# Side-chain substitutions in a minibinder against ribosomal protein uS10

The target was small ribosomal subunit protein uS10.

Target sequence: MATLQQQKIRIRLKAFDRRLLDTSCDRIVETANRTNATAIGPIPLPTRRRIYCVLRSPHVDKDSREHFETRTHRRIIDIYQPSSKTIDALMKLDLPAGVDIEVKL

Starting binder sequence: SENEEYEALLLRMLVENNEAIRSAERHLASGGVSKGAARMARKLRKALLAQNKQIRKDLKVVRGLVAEERAAAHQ

Computed backbone of the complex, before any changes:
Amino acid sequence: MATLQQQKIRIRLKAFDRRLLDTSCDRIVETANRTNATAIGPIPLPTRRRIYCVLRSPHVDKDSREHFETRTHRRIIDIYQPSSKTIDALMKLDLPAGVDIEVKL
Amino acid sequence: SENEEYEALLLRMLVENNEAIRSAERHLASGGVSKGAARMARKLRKALLAQNKQIRKDLKVVRGLVAEERAAAHQ
């Protein structure tokens, strides 16, 4: 049985800064569209919340502990029918350090 | 046959992926790459290598099927 040709790149983006994340997503979508690929997304994923409990000092009792909350915003972009030009352009994107990416083909 | 067409597709994908991997490696080796661009290139290279690993597994299977088809045709 013939299998449909798989021409899809999935990019998962994570960042603490929502504006930085959205700007980075816009750059990826623009790059895909400029190179004649079709970008779907950015699709928002649930925000990951993590809460940390830390002691401030060894001289402070447990009742003075601080709780820290972090929120990780997440997006997925799927790029269909990427060309070699699309991949080369993506390699040259200078994404800021505050945006973590994972790529899957 | 459909199996032969799939084999040809897999081989084309390997050629294209290897070219992209070499491009990423040249980009990373150039020495003028920003940290942000280097991260993207490394992530893309890693994804291409992982896809090639799966393609080679599929290629082994489909080549077996093609060999069986050709053997049957000579009977």
């Amino acid at each position: 049985m013939a299998t449909l040709q798989q021409q899809k790149i999935r990019i998962r983006l994570k960042a603490f800064d929502r504006r930085l994340l959205d700007t980075s997503c816009d750059r990826i979508v623009e790059t895909a569209n400029r190179t004649n690929a079709t970008a779907i997304g950015p699709i928002p994923l649930p925000t990951r919340r993590r809460i940390y409990c830390v002691l401030r000092s060894p001289h402070v009792d447990k009742d003075s502990r601080e709780h820290f909350e972090t929120r990780t915003h997440r997006r997925i972009i799927d790029i269909y029918q990427p060309s070699s030009k699309t991949i080369d352009a993506l390699m040259k994107l200078d994404l800021p350090a505050g945006v973590d990416i994972e790529v899957k083909l | 046959s459909e199996n032969e067409e799939y084999e040809a597709l897999l081989l084309r994908m390997l050629v294209e992926n290897n070219e992209a991997i070499r491009s990423a490696e040249r980009h990373l080796a150039s020495g003028g790459v920003s940290k942000g661009a280097a991260r993207m290139a490394r992530k893309l290279r890693k994804a291409l290598l992982a896809q090639n690993k799966q393609i080679r597994k599929d290629l082994k299977v489909v080549r077996g099927l093609v060999a069986e088809e050709r053997a049957a045709a000579h009977q």

All structures and all effects of sequence changes were inferred from computational predictions rather than measured.

## The target-facing side of helix 2

The first candidate combined R39K and Q51D. Binder R39 had hydrogen-bonded to the backbone of target L95, P96 and V99, while Q51 lay against target L105. The pair sharply lowered predicted affinity. No reliable binding arrangement emerged, so the cause was uncertain, although lysine cannot reproduce arginine's broad array of hydrogen-bond donors.

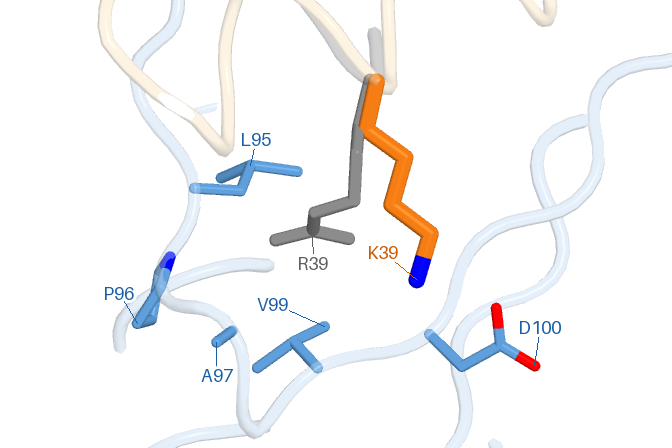
R39K overlaid on the earlier pose near target L95, P96 and V99, with the old side chain gray, the new one orange and target residues blue. The close-ups each come from a single predicted structure, whose polar contacts are dashed; some don't hold up in repeat predictions, and the text doesn't count them.

M40Y and A41K replaced two binder residues that touched target M91, with M40 also reaching I101. Carrying both, the binder was predicted to interact far more weakly than the running best, still the starting design. It could not be placed with confidence, perhaps because two enlarged neighbours crowded the same hydrophobic surface.

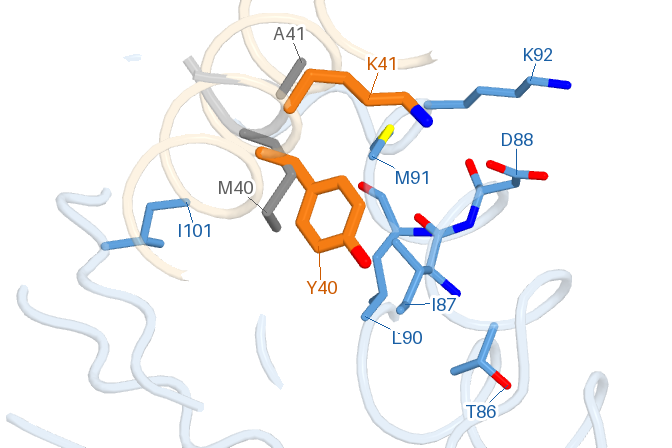
M40Y and A41K superimposed on the earlier pose beside target L90, M91 and I101.

The next candidate carried H27Y, A37S and Q51N. Binder H27 had grazed target M91 and K92, A37 had rested on K92, and Q51 on L105. The modelled complex seemed more tightly bound, and this candidate became the running best. Y27 and S37 both packed against target K92, N51 kept L105 while hydrogen-bonding to target Q7, and binder M40 gained target L90. Closer packing and the new polar contact may both have helped.

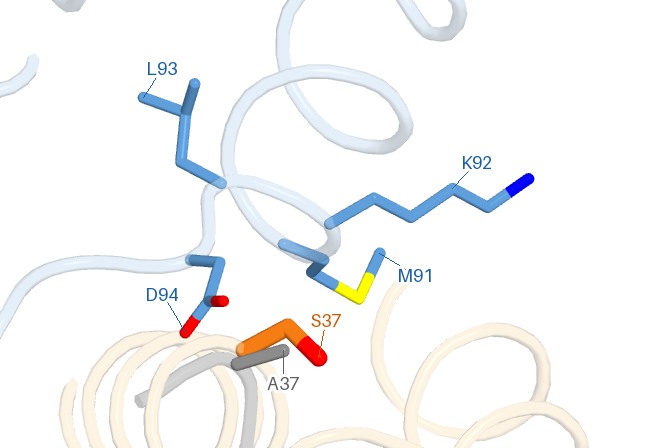
A37S beside target M91, K92, L93 and D94.

M13I changed a binder residue without a persistent contact, while M40S replaced the methionine lying against target L90, M91 and I101. Predicted binding strength was far lower than for the running best. The binder found no dependable placement, plausibly because a small, polar serine could not cover that hydrophobic patch.

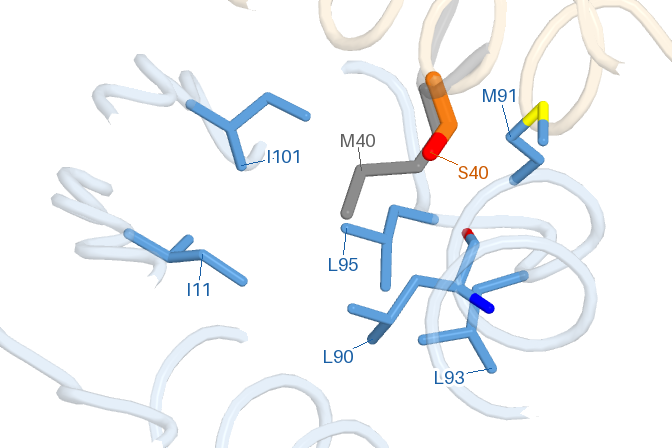
M40S overlaid on the earlier pose among target L90, M91 and I101.

## Helix 1 and the target helix

E2Y and A24V were tried together. Binder E2 had no lasting target contact, whereas A24 touched target M91. The model suggested that the pair enhanced recognition of the target, and both were carried forward. Y2 made no steady contact either, and V24 stayed on M91. Binder Y27 now reached M91 too, S37 hydrogen-bonded to its backbone, and A47 gained target K104, although L44 lost target V103. Valine's extra bulk may have improved the fit around M91, but its effect was not isolated.

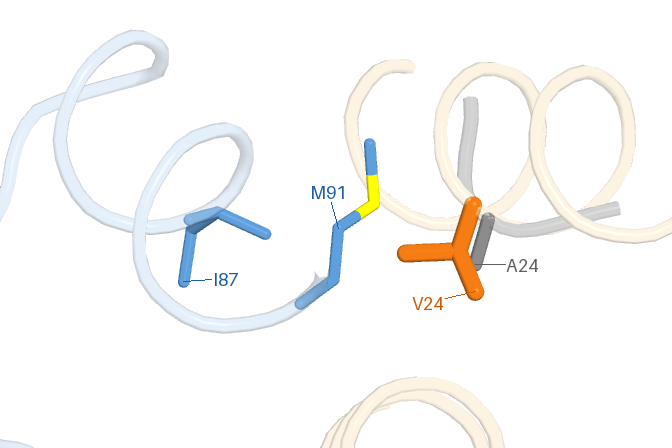
A24V beside target I87 and M91.

In the following candidate, Y6H altered a binder position with no stable contact, and S23R replaced a serine hydrogen-bonded to target D88. By the model's reckoning, this was a stronger binder than the running best, which it replaced. H6 remained unengaged, while R23 lay against D88 and formed a salt bridge with it. Pairing a long, positive side chain with this carboxylate was the likelier source of the gain.

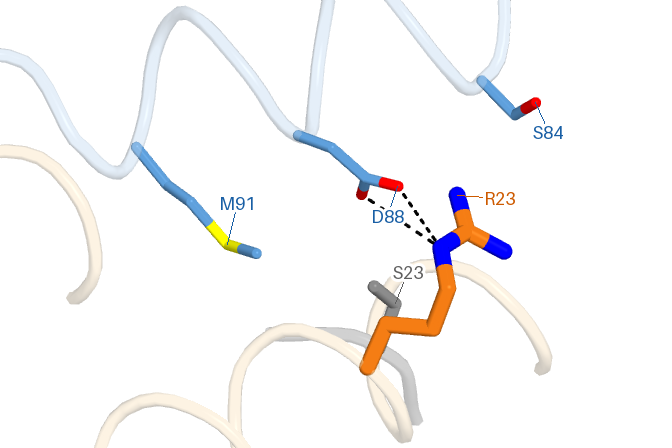
S23R with target S84, D88 and M91.

R23S, S37A and A47G then shortened three binder side chains. R23 had paired with target D88, S37 had engaged the M91 backbone and K92, and A47 had touched V103 and K104. Together they greatly reduced predicted affinity. No trustworthy complex was obtained. The loss of two polar anchors could have contributed, as could glycine's tendency to destabilize a helix.

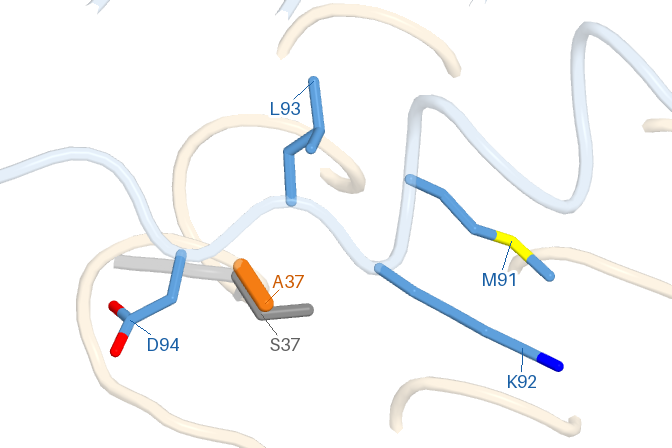
S37A superimposed on the earlier pose near target M91, K92 and D94.

## The hydrophobic patch and the loop around target D94

Another candidate combined M13Q, M40F and A47M. In the running best, binder M13 touched target Q7, M40 covered L90, M91 and I101, and A47 met V103 and K104. Its computed interaction with the target was far weaker than that of the running best. Yet F40 reached target I11, I28, L90, L93, L95, I101 and V103, and M47 added target I9 and L105. Meanwhile, position 40 lost M91, Q13 only brushed Q7, and binder R23 and L48 lost their packing on D88 and L105, respectively. The larger residues may have made new contacts at the expense of the surrounding fit.

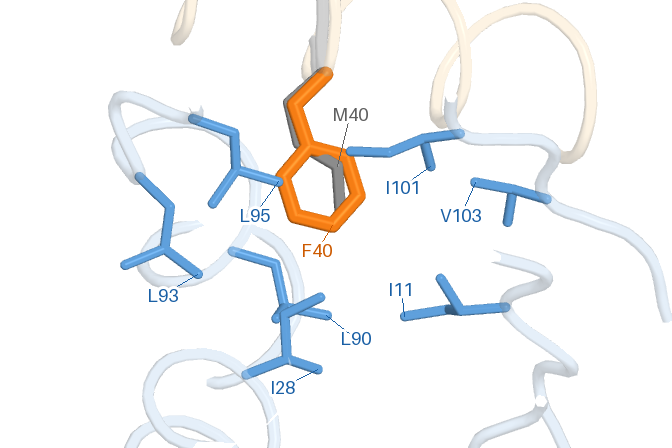
M40F among target I11, I28, L90, L93, L95, I101 and V103.

N17Y changed a binder residue that skimmed target Q7, and S37E replaced the serine that bonded to the target M91 backbone and touched K92. With these substitutions, the predicted complex seemed much more loosely bound. Y17 still hardly reached Q7, while E37 sat against target D94, and binder G36 lost its backbone hydrogen bond to that aspartate. Repulsion between the two carboxylates was a likely explanation.

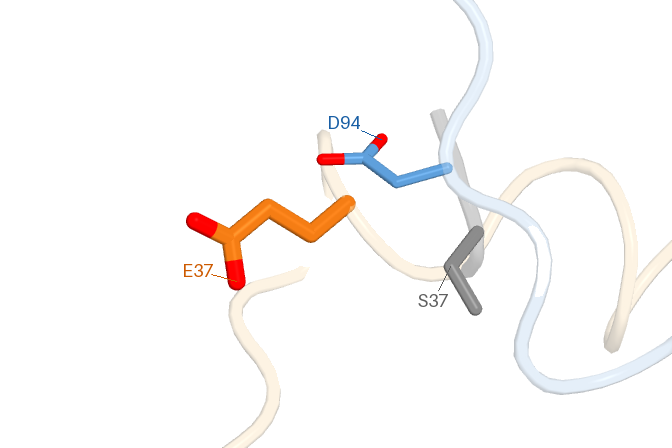
S37E beside target D94, with the old binder overlaid on the new pose.

S37A and R39K altered two binder residues that bonded to the target backbone, S37 at M91 and R39 at L95, P96 and V99. Modelled binding strength fell far below that of the running best. A37 made only glancing contacts, K39 kept the bonds to P96 and V99 but not L95, and binder M40 lost target L90. Preserving the positive charge apparently did not preserve arginine's hold on the loop, although the missing serine hydroxyl could also have mattered.

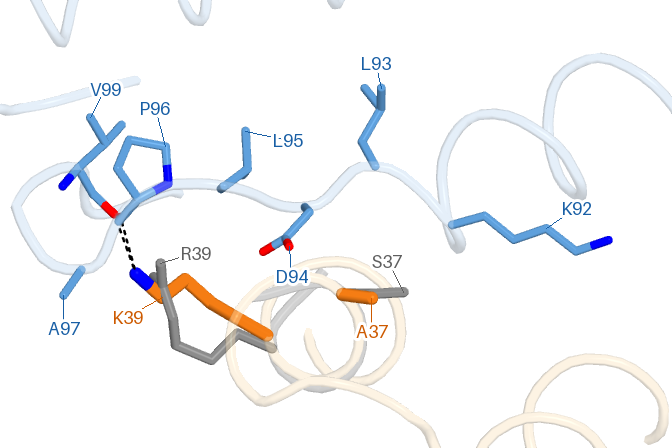
R39K and S37A along target K92, D94, L95, P96 and V99.

S37A was also combined with Y2E and V33I. Neither binder Y2 nor V33 had contacted the target consistently, whereas S37 engaged target M91 and K92. The model suggested that this combination hindered recognition. E2 and I33 made no steady contacts, and A37 still touched K92 but lacked the bond to M91. This pointed to a useful role for the hydroxyl, without excluding indirect effects of the other substitutions.

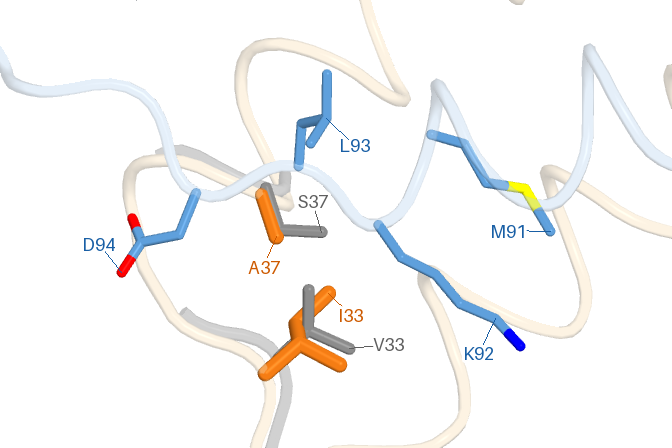
S37A and V33I, shown with target M91, K92, L93 and D94.

Y27E and G36S came next. Binder Y27 had lain across target M91 and K92, and the G36 backbone had hydrogen-bonded to target D94. By the model's estimate, the variant was a much weaker binder than the running best. S36 touched and hydrogen-bonded to D94, but E27 retained only M91, forming no salt bridge with K92. Binder S37 also lost its backbone bond, and M40 lost target L90. Removing the aromatic ring or adding a side chain beside the loop may have shifted the interface.

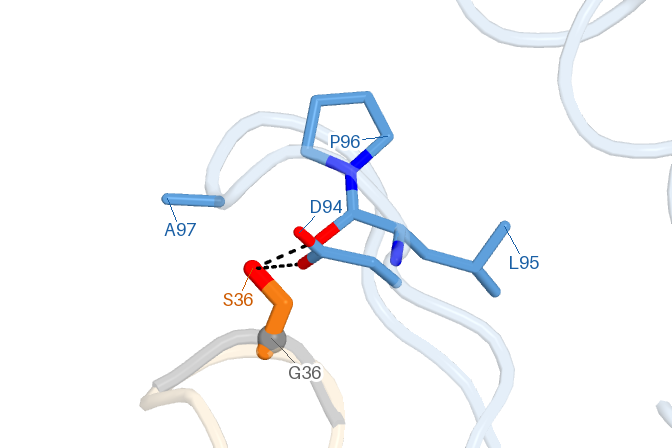
G36S beside target D94, L95, P96 and A97.

M40I and A41W replaced the binder methionine on target L90, M91 and I101 and an alanine that now scarcely reached M91. The pair caused a large drop in expected affinity. The binder's position was left unresolved. Branched isoleucine may have fitted less well than flexible methionine, or tryptophan may have been too bulky for the adjoining space.

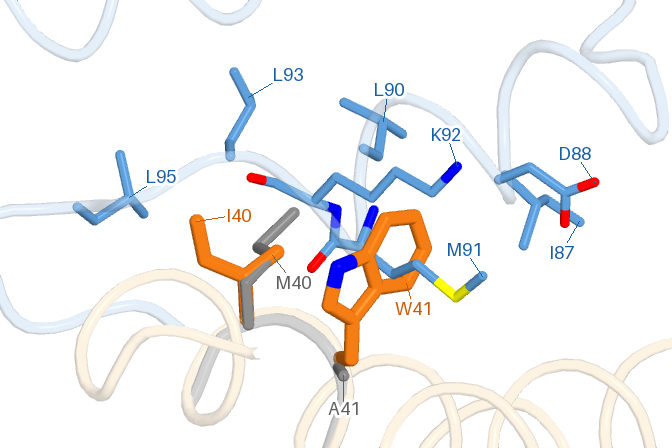
M40I and A41W overlaid on the earlier pose near target I87, L90 and M91.

## The target's terminal strand and neighbouring helix

G36E and A47L changed the binder glycine bonded to target D94 and the alanine resting on target V103 and K104. With both, the predicted interaction was far weaker than that of the running best. No convincing arrangement was available to show why. Glutamate could have been repelled by D94, and leucine could have crowded the strand.

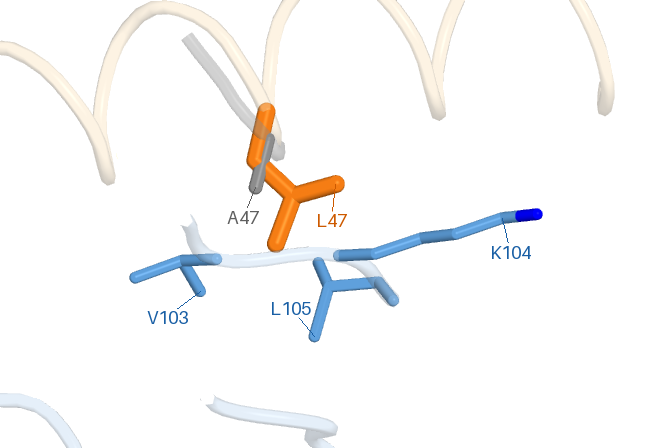
A47L superimposed on the earlier pose beside target V103, K104 and L105.

K43H was paired with L48Y. Binder K43 had formed a salt bridge with target E102 and touched V103, while L48 met target L105. The computed complex seemed more loosely bound. H43 lay against target I101 and V103 without the salt bridge, Y48 added target I87, and binder N17 gained a hydrogen bond to target Q7. These additions may not have compensated for exchanging lysine for a shorter, mostly neutral histidine.

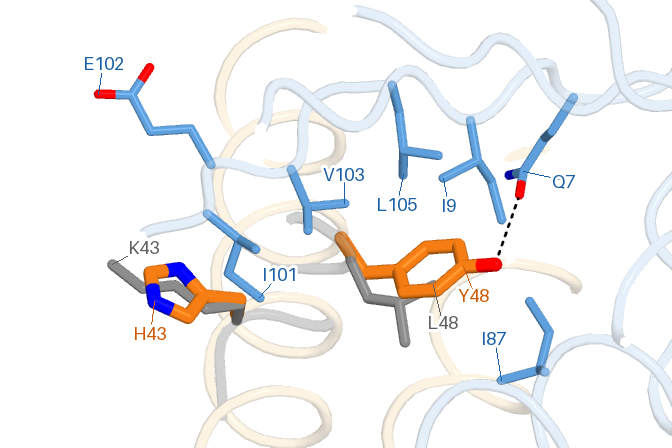
K43H and L48Y with target I87, I101, E102, V103 and L105.

Y2W altered a binder residue with no regular target partner, and R23L replaced the arginine paired with target D88. Predicted binding strength was much lower than for the running best. W2 remained unengaged, while L23 touched target D88 and M91 but could form no salt bridge. A nonpolar side chain probably suited this carboxylate poorly, since both serine and arginine had offered it a polar partner.

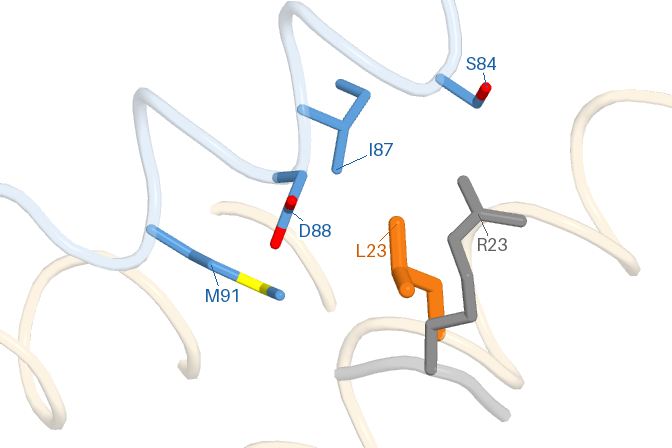
R23L beside target S84, I87, D88 and M91.

## The interface as a whole

The best design was the candidate that introduced Y6H and S23R, having inherited E2Y, A24V, H27Y, A37S and Q51N. Its interface was modelled with confidence, and it was predicted to bind far better than the starting design.

Final binder sequence: SYNEEHEALLLRMLVENNEAIRRVERYLASGGVSKGSARMARKLRKALLANNKQIRKDLKVVRGLVAEERAAAHQ

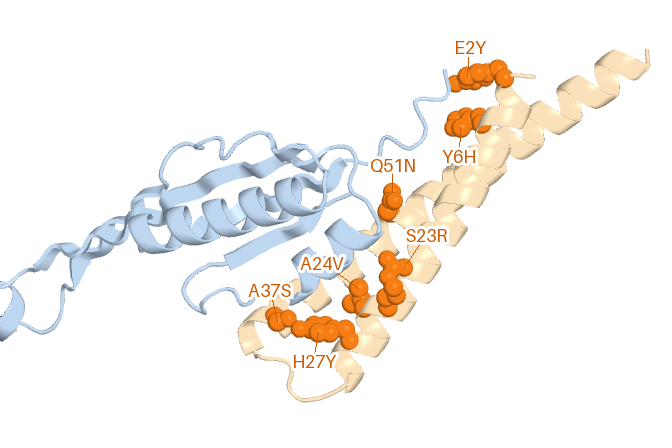
The final complex, with the target pale blue, the binder pale orange and side chains that differ from the start as orange spheres.

The predictions favored a hydrophobic centre in which binder V24, Y27, M40 and L44 surrounded target M91, with the latter two also covering L90. Flexible methionine appeared best suited to position 40, since candidates carrying serine, isoleucine, phenylalanine or tyrosine all fared much worse. Along the target's terminal segment, the preferred design kept a small alanine at binder position 47 and leucine at 48.

Around this centre, the predictions favored specific polar partners: long, positive R23 and K43 for target D88 and E102, the S37 hydroxyl for the target M91 backbone, and R39 for the backbone of the target loop. Binder S34 and G36 hydrogen-bonded to target D94, and N51 to target Q7. The predictions disfavored acidic residues near D94, loss of the aromatic ring at binder position 27, and added bulk at 36, 41 and 47. Because every candidate carried several substitutions, these preferences remained inferences from combinations.